A phenylalanine set among aliphatic side chains marks the site on this target, a bacterial cupin type-2 domain-containing protein. Beside this nonpolar patch runs a strand whose backbone is open to hydrogen bonding, with charged residues nearby. The binder is a nanobody, and both chains are numbered sequentially. All structures here are computed, and each effect on binding is inferred from the modelled interface rather than measured.

Target sequence: MKTATEVVKLDHVISDLLPSCQTGSVEVQRDIPHHEHEPHTHPCDELLHVIRGSITFYIDGEPFTCFKGDRLSLKRNTPHSSKAGPNGCTYVIAVLKS

Starting nanobody: QVQLVESGGGLVQAGGSLRLSCAASGRTFIIRGSGWFRQAPGKEREIVGAIRVSDDGTYYADSVRGRVTISRDYAQNTVYLQMNSLKPEDTAVYYCAAGRRRPEDPYLPEEEVDYWGQGTQVTVSS

Predicted starting complex, target first:
């Protein structure tokens, strides 16, 4: 018997990354292969979850390479840059507003 | 740098229940596997169970299977160990553990642990 293909429900992703008691937003970002984001900061804590492909974040000179299923915790006001991998990257960003 | 802080340990009667918590904090981190180890007096530290972050797959040691549950709250960076039907042989210092390597299965070998908590005492009286 054929097994069902994996289905990612938006509600599950949001609930896992942004609990109901937490004010915030969820963004979906797609970077094409090798796309770079220049160094910047965010005023809120963020939780990132990679859906497809890969992306490397550079924080304090240290690389954090994320693949499908990886989750990165990024504290507010942390300078970082990024570079998408050879197959690009689709990832979800939960912004936790205080 | 990632800091793991355990809480919830204490004294409990045999047959009772206890919930341990492990909060991870730090500026930036990726944790791909988390788990609990324990060390009883005079014994080597042993795995209790582990959870793979990517899909919440779990592993439990035979000595506790059916009596413990590992769960997590990703937004709070917290991993829980619910222990039920506790026995005096469960008396030990319990350590939270986390690893950054991507596991092929939920098992967390001690040599792959990158971060350890300081431990919390669980004492089960008869």
């Amino acid at each position: 018997m054929k097994t069902a293909t994996e289905v990612v429900k938006l509600d599950h992703v949001i609930s896992d990354l942004l609990p109901s008691c937490q004010t915030g937003s969820v963004e979906v970002q797609r970077d094409i292969p090798h796309h770079e984001h220049e160094p910047h900061t965010h005023p809120c804590d963020e939780l990132l979850h990679v859906i497809r492909g890969s992306i490397t974040f550079y924080i304090d000179g240290e690389p954090f390479t994320c693949f499908k299923g990886d989750r990165l915790s990024l504290k507010r006001n942390t300078p970082h840059s990024s570079k998408a991998g050879p197959n690009g990257c689709t990832y979800v960003i939960a912004v936790l507003k205080s | 740098q990632v800091q793991l802080v355990e809480s919830g340990g204490g004294l409990v009667q045999a047959g009772g229940s206890l919930r341990l918590s492990c909060a991870a904090s730090g500026r930036t981190f990726i944790i791909r596997g988390s788990g609990w180890f324990r060390q009883a007096p005079g014994k080597e530290r042993e795995i209790v169970g582990a959870i793979r972050v990517s899909d919440d797959g779990t592993y439990y040691a035979d000595s506790v299977r059916g009596r413990v549950t590992i769960s997590r709250d990703y937004a709070q960076n917290t991993v829980y160990l619910q222990m039920n039907s506790l026995k005096p042989e469960d008396t030990a210092v319990y350590y939270c553990a986390a690893g950054r390597r991507r596991p092929e299965d939920p098992y967390l070998p001690e040599e792959e642990v990158d971060y350890w908590g300081q431990g919390t005492q669980v004492t089960v009286s008869s």

The starting nanobody engages mainly through CDR1. Its Arg27 and Phe29 form backbone hydrogen bonds with target Lys75 and Ser73, while its Thr28 and Ile30 rest on the patch around target Phe64 and Leu72. Framework residues add contacts, including a hydrogen bond from binder Asn77 to target Ser73. Each variant is made from, and compared with, the best nanobody so far, called the working design.

## Variant 1: position 27

The CDR1 change p.Arg27Thr is predicted to diminish binding. Besides its backbone bond, Arg27 forms a salt bridge with target Asp60 and lies against target Thr78. Threonine is short and uncharged, so loss of the salt bridge is a plausible cause, although the variant cannot be placed reliably enough to show its contacts.

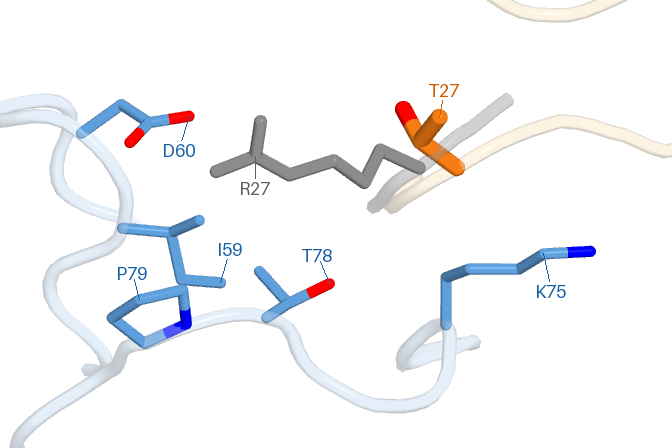
The change p.Arg27Thr, with the old side chain in gray, the new one in orange and target residues, including Asp60, Lys75 and Thr78, in blue. Only one of the repeated predictions is pictured each time, with dashes for its possible hydrogen bonds; the description keeps to bonds found in a majority of the models.

## Variant 2: positions 29 and 102

Together, p.Phe29Ser in CDR1 and p.Arg102His in CDR3 are predicted to diminish binding. Phe29 leans on target Ser73 as well as pairing with its backbone, whereas Arg102 only grazes target Phe67. Serine gives up the aromatic ring and histidine most of the positive charge. The resulting complex is uncertain, and the two effects cannot be separated.

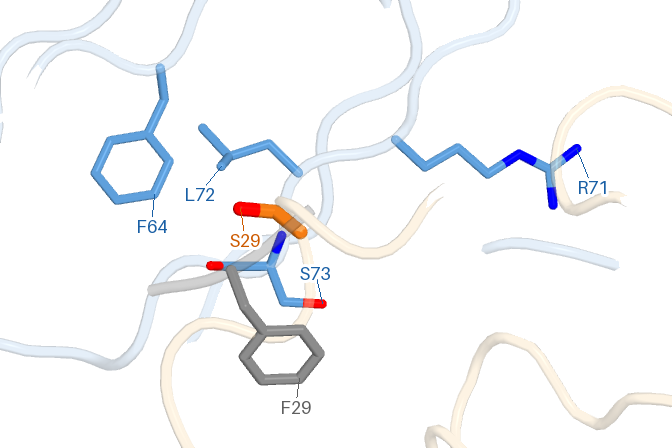
The change p.Phe29Ser, with the variant laid onto the earlier design's pose, near target Phe64, Arg71, Leu72 and Ser73.

## Variant 3: position 30

Shortening a CDR1 side chain with p.Ile30Val is predicted to diminish binding. Ile30 sits against target Phe64, Cys66 and Leu72. Valine keeps the branched, nonpolar character but has one less carbon, and may cover this surface less well. With no dependable model of the bound variant, that remains an inference.

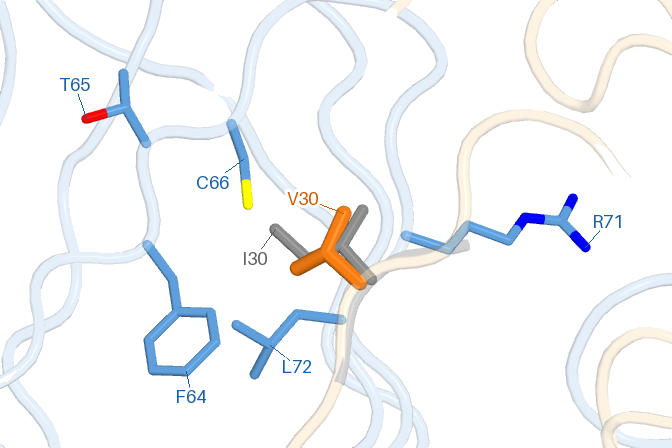
The change p.Ile30Val beside target Phe64, Cys66 and Leu72.

## Variant 4: position 102

In CDR3, p.Arg102Tyr is predicted to diminish binding. Arg102 lies at the fringe of the interface, just reaching target Phe67. A tyrosine could in principle stack on that ring, but the nanobody no longer settles into a clear position. So faint an original contact does not explain the result.

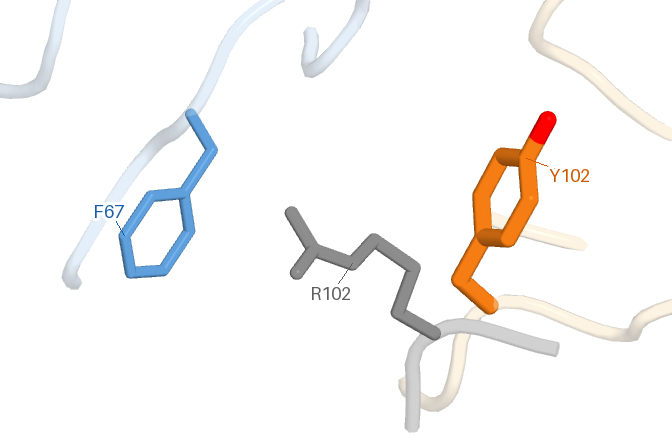
The change p.Arg102Tyr near target Phe67.

## Variant 5: position 29

Adding a hydroxyl through p.Phe29Tyr is predicted to diminish binding. The original ring lies over target Ser73, where the two backbones meet. Tyrosine is longer and more polar at its tip, which may suit this spot less well, but its placement is too uncertain to reveal a specific conflict.

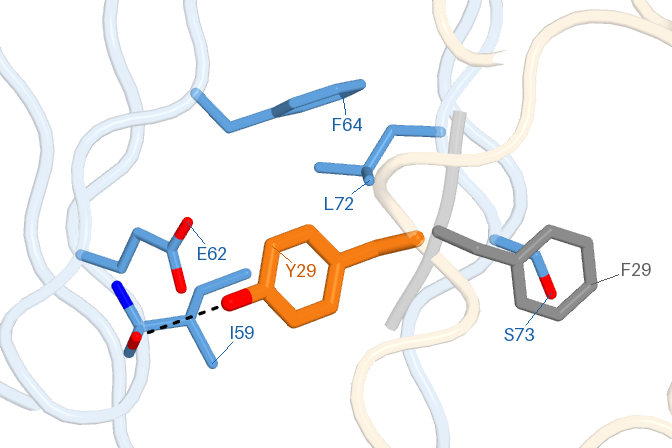
The change p.Phe29Tyr with target Ile59, Glu62, Phe64, Leu72 and Ser73.

## Variant 6: position 32

The CDR1 change p.Arg32His is predicted to diminish binding. Arg32 lies against target Asp70, forms a salt bridge with it and donates a hydrogen bond to the backbone of target Thr65. Histidine, shorter and mostly neutral, probably cannot do the same, though no trustworthy arrangement emerges to confirm this. The starting nanobody remains the working design.

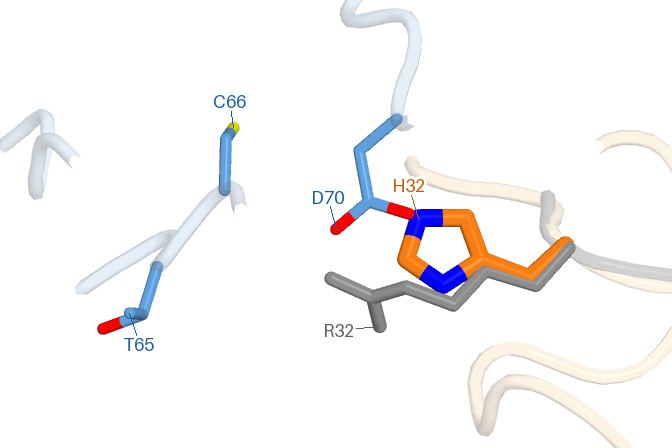
The change p.Arg32His, with the variant laid onto the earlier design's pose, near target Thr65, Cys66 and Asp70.

## Variant 7: positions 53 and 102

Together, p.Val53Gly in CDR2 and p.Arg102Lys in CDR3 are predicted to boost binding. Neither new residue does much directly. Val53 has no stable contact and Gly53 only brushes target Arg71, while Lys102 gives up the arginine's slight touch on target Phe67.

The larger shift is in CDR1. Binder Ile31 gains a backbone hydrogen bond with target Arg71 and settles against Arg71 and Ser73. In exchange, binder Ile30 leaves target Leu72, and binder Arg32 loses its bond to Thr65 and its close packing with Asp70. The longer run of backbone pairing may outweigh these losses, but neither change can be credited alone. Both enter the working design.

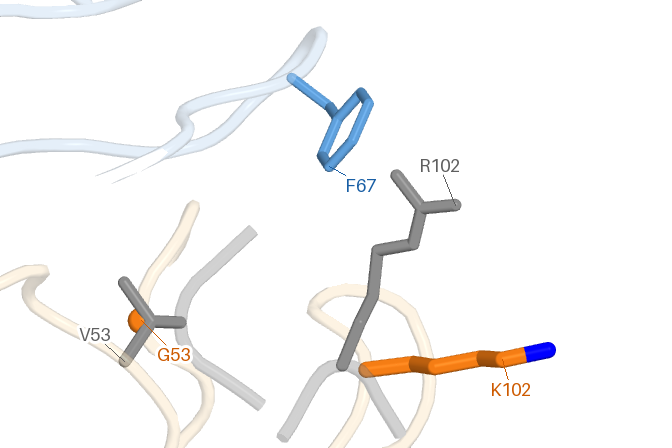
The changes p.Arg102Lys and p.Val53Gly, with target Phe67.

## Variant 8: positions 26 and 53

Combining p.Gly26Gln in CDR1 with p.Gly53Asp in CDR2 is predicted to diminish binding sharply. Gly26 and Gly53 lie just within reach of target Lys75 and Arg71, respectively. An aspartate near an arginine might seem attractive, yet the variant has no well-defined binding position. Glycine fits tight spaces and permits unusual backbone angles, and either position may depend on those properties.

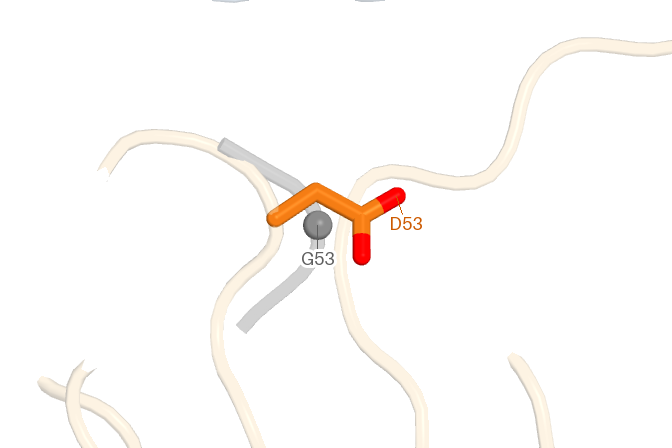
The change p.Gly53Asp, with no target residue close enough to be drawn.

## Variant 9: position 31

Exchanging isomers in CDR1 with p.Ile31Leu is predicted to diminish binding. Ile31 now pairs with the backbone of target Arg71 and contacts both Arg71 and Ser73. Isoleucine branches at its beta carbon, which favors an extended strand, so leucine may support the pairing less well. The leucine's own contacts cannot be assigned with confidence.

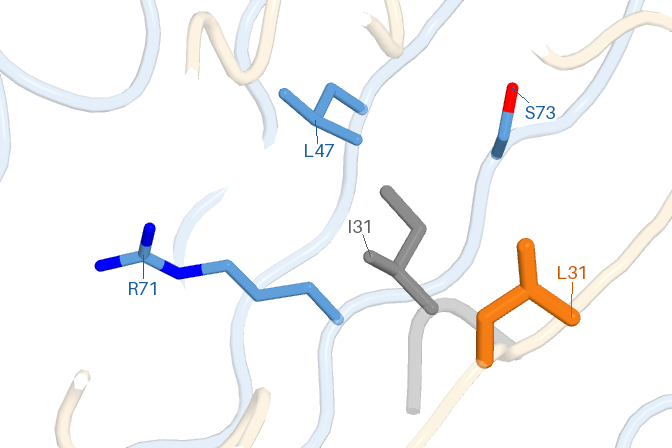
The change p.Ile31Leu beside target Leu47, Arg71 and Ser73.

## Variant 10: positions 26 and 29

The CDR1 pair p.Gly26Pro and p.Phe29Leu is predicted to diminish binding greatly. Proline restricts the backbone where Gly26 skims target Lys75, and leucine removes the flat ring that rests on target Ser73. Either could disturb the loop, and the modelled complex is too doubtful to apportion the loss.

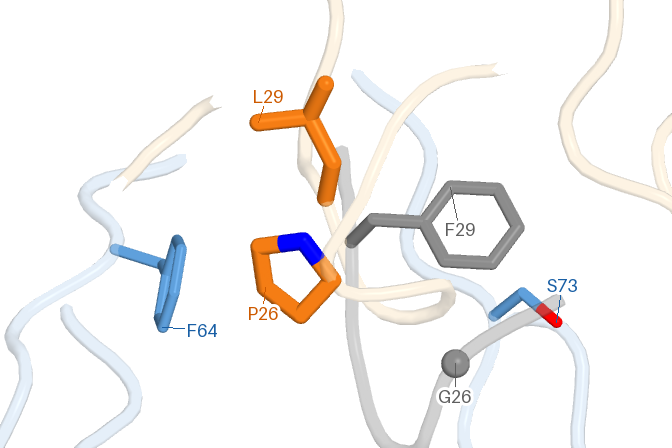
The changes p.Phe29Leu and p.Gly26Pro, with target Phe64 and Ser73.

## Variant 11: position 28

The CDR1 change p.Thr28Leu is predicted to boost binding greatly. Thr28 holds a polar hydroxyl among target Ile59, Phe64, Leu72 and Leu74, all of them nonpolar. Leucine keeps these neighbors and also reaches target Phe57. Elsewhere, binder Arg32 regains its bond to the Thr65 backbone, and binder Ile31 slips off Ser73.

Burying a hydroxyl without a partner costs energy, so a purely hydrocarbon side chain probably suits this pocket better. Leu28 joins the working design.

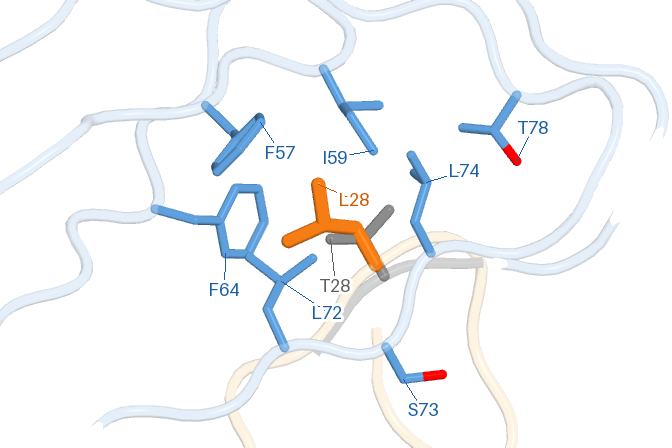
The change p.Thr28Leu among target Phe57, Ile59, Phe64, Leu72 and Leu74.

## Variant 12: position 29

Introducing a charge with p.Phe29Arg is predicted to diminish binding. Arginine preserves the backbone hydrogen bond with target Ser73 but no longer rests against that residue, and framework Ala75 loses contact with target Pro19. The backbone bond is thus apparently only part of this position's contribution. Taken with the tyrosine result, this suggests a preference for a flat, wholly nonpolar ring, and the serine and leucine variants are consistent with that reading.

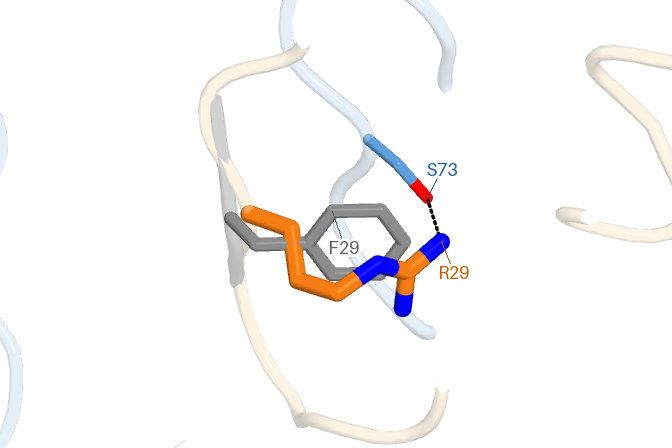
The change p.Phe29Arg beside target Ser73.

## Variant 13: positions 27 and 54

Pairing p.Arg27Asn in CDR1 with p.Ser54Arg in CDR2 is predicted to diminish binding substantially. Asn27 retains the backbone bond with target Lys75 and the contact with Thr78, but the salt bridge to Asp60 disappears. Ser54 lightly touches target Gly69 and Arg71, whereas Arg54 finds no lasting partner. The missing salt bridge fits the earlier result with threonine at position 27, though the second change may share responsibility.

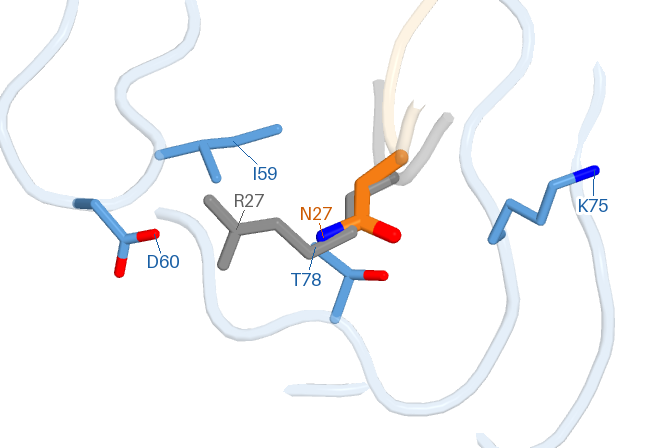
The change p.Arg27Asn near target Ile59, Asp60, Lys75 and Thr78.

## Variant 14: position 55

Removing a CDR2 charge with p.Asp55Asn is predicted to boost binding. Neither residue makes a consistent contact with the target, so the effect appears indirect. Binder Ile31 gains packing against target Leu72 and Ser73. Meanwhile, binder Ile30 leaves Phe64, and binder Arg32 loses both its bond to Thr65 and its salt bridge with Asp70.

These mixed shifts do not clearly explain the gain, although a neutral residue might alter how the neighboring loops sit. Asn55 is carried into the working design.

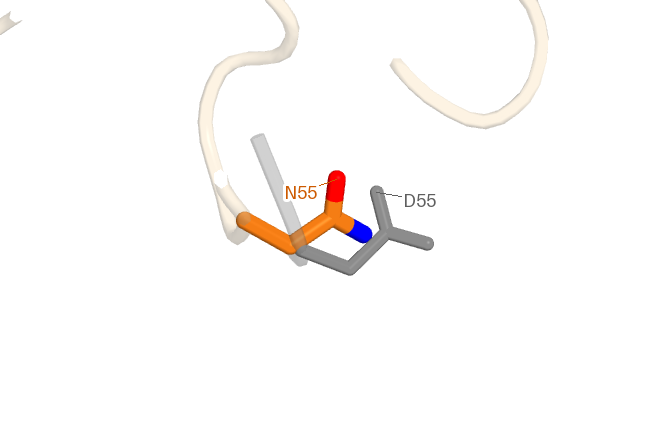
The change p.Asp55Asn, with no target residue close enough to be drawn.

## Variant 15: position 111

In CDR3, p.Glu111Asp is predicted to leave binding essentially unchanged. The side chain shortens but keeps its charge, and neither version engages the target in a sustained way. A neutral result is reasonable for such a conservative change outside the contact surface. The working design keeps Glu111.

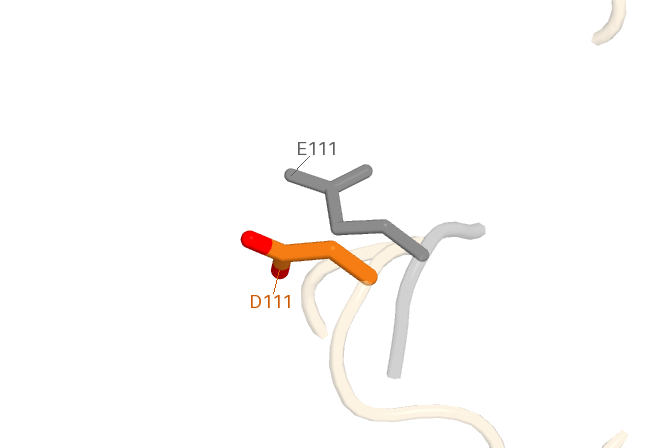
The change p.Glu111Asp, with no target residue near enough to appear.

## Variant 16: position 28

With p.Leu28Val in CDR1, binding is predicted to stay about the same. Both side chains contact target Ile59, Phe64, Leu72 and Leu74, and by this stage the leucine itself no longer reaches Phe57. The only contact lost is between binder Arg27 and target Ile59.

Valine has nearly the shape of threonine, with a methyl in place of the hydroxyl. Its parity with leucine suggests that the earlier gain owes more to removing polarity than to extending reach. The working design retains Leu28.

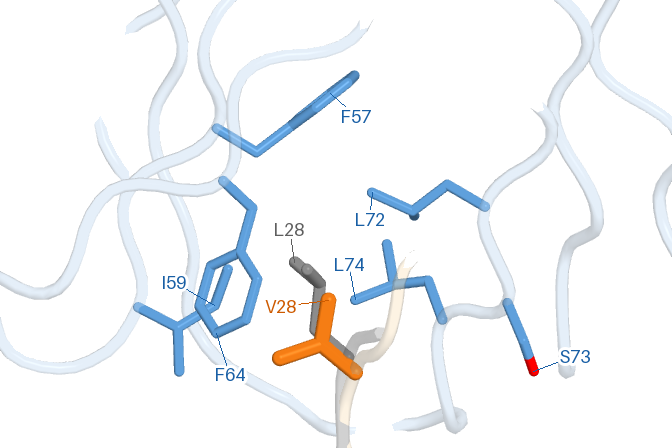
The change p.Leu28Val among target Phe57, Ile59, Phe64, Leu72 and Leu74.

## The resulting design and the target's preferences

The best design overall is variant 14, which carries p.Thr28Leu, p.Val53Gly, p.Asp55Asn and p.Arg102Lys. It is predicted to bind far better than the starting nanobody, and its interface is modelled with confidence.

Final nanobody: QVQLVESGGGLVQAGGSLRLSCAASGRLFIIRGSGWFRQAPGKEREIVGAIRGSNDGTYYADSVRGRVTISRDYAQNTVYLQMNSLKPEDTAVYYCAAGRRKPEDPYLPEEEVDYWGQGTQVTVSS

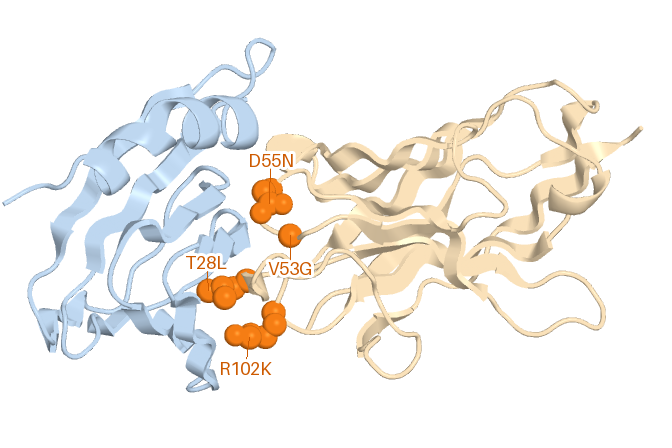
The whole final complex, with the target in pale blue, the binder in pale orange and the side chains that differ from the start as orange spheres.

The predictions favor a binder whose CDR1 runs along the target's backbone, with binder positions 27, 29 and 31 hydrogen bonded to target Lys75, Ser73 and Arg71. Along this stretch they prefer arginine at 27 to reach Asp60, a nonpolar leucine or valine at 28 for the pocket around Phe64, and phenylalanine at 29 over Ser73. Isoleucine is preferred to valine at 30 and to leucine at 31.

Framework Tyr74, Ala75 and Asn77 support the loop through target Asp16, Arg71, Pro19 and Ser73. In the final model, binder Arg101 rests on target Phe67 and supplies the salt bridge to Asp70 earlier made by Arg32. No variant tests Arg101 or these framework positions. At the margins, the predictions favor asparagine over aspartate at 55, and glycine at 53 together with lysine at 102.

They argue against a polar side chain at 28, loss of the charge at 27, histidine at 32 and tyrosine at 102. Replacing the glycines at 26 and 53 also looks risky, though that evidence comes from paired changes. At positions 29 to 31, even close chemical relatives of the existing side chains are predicted to diminish binding.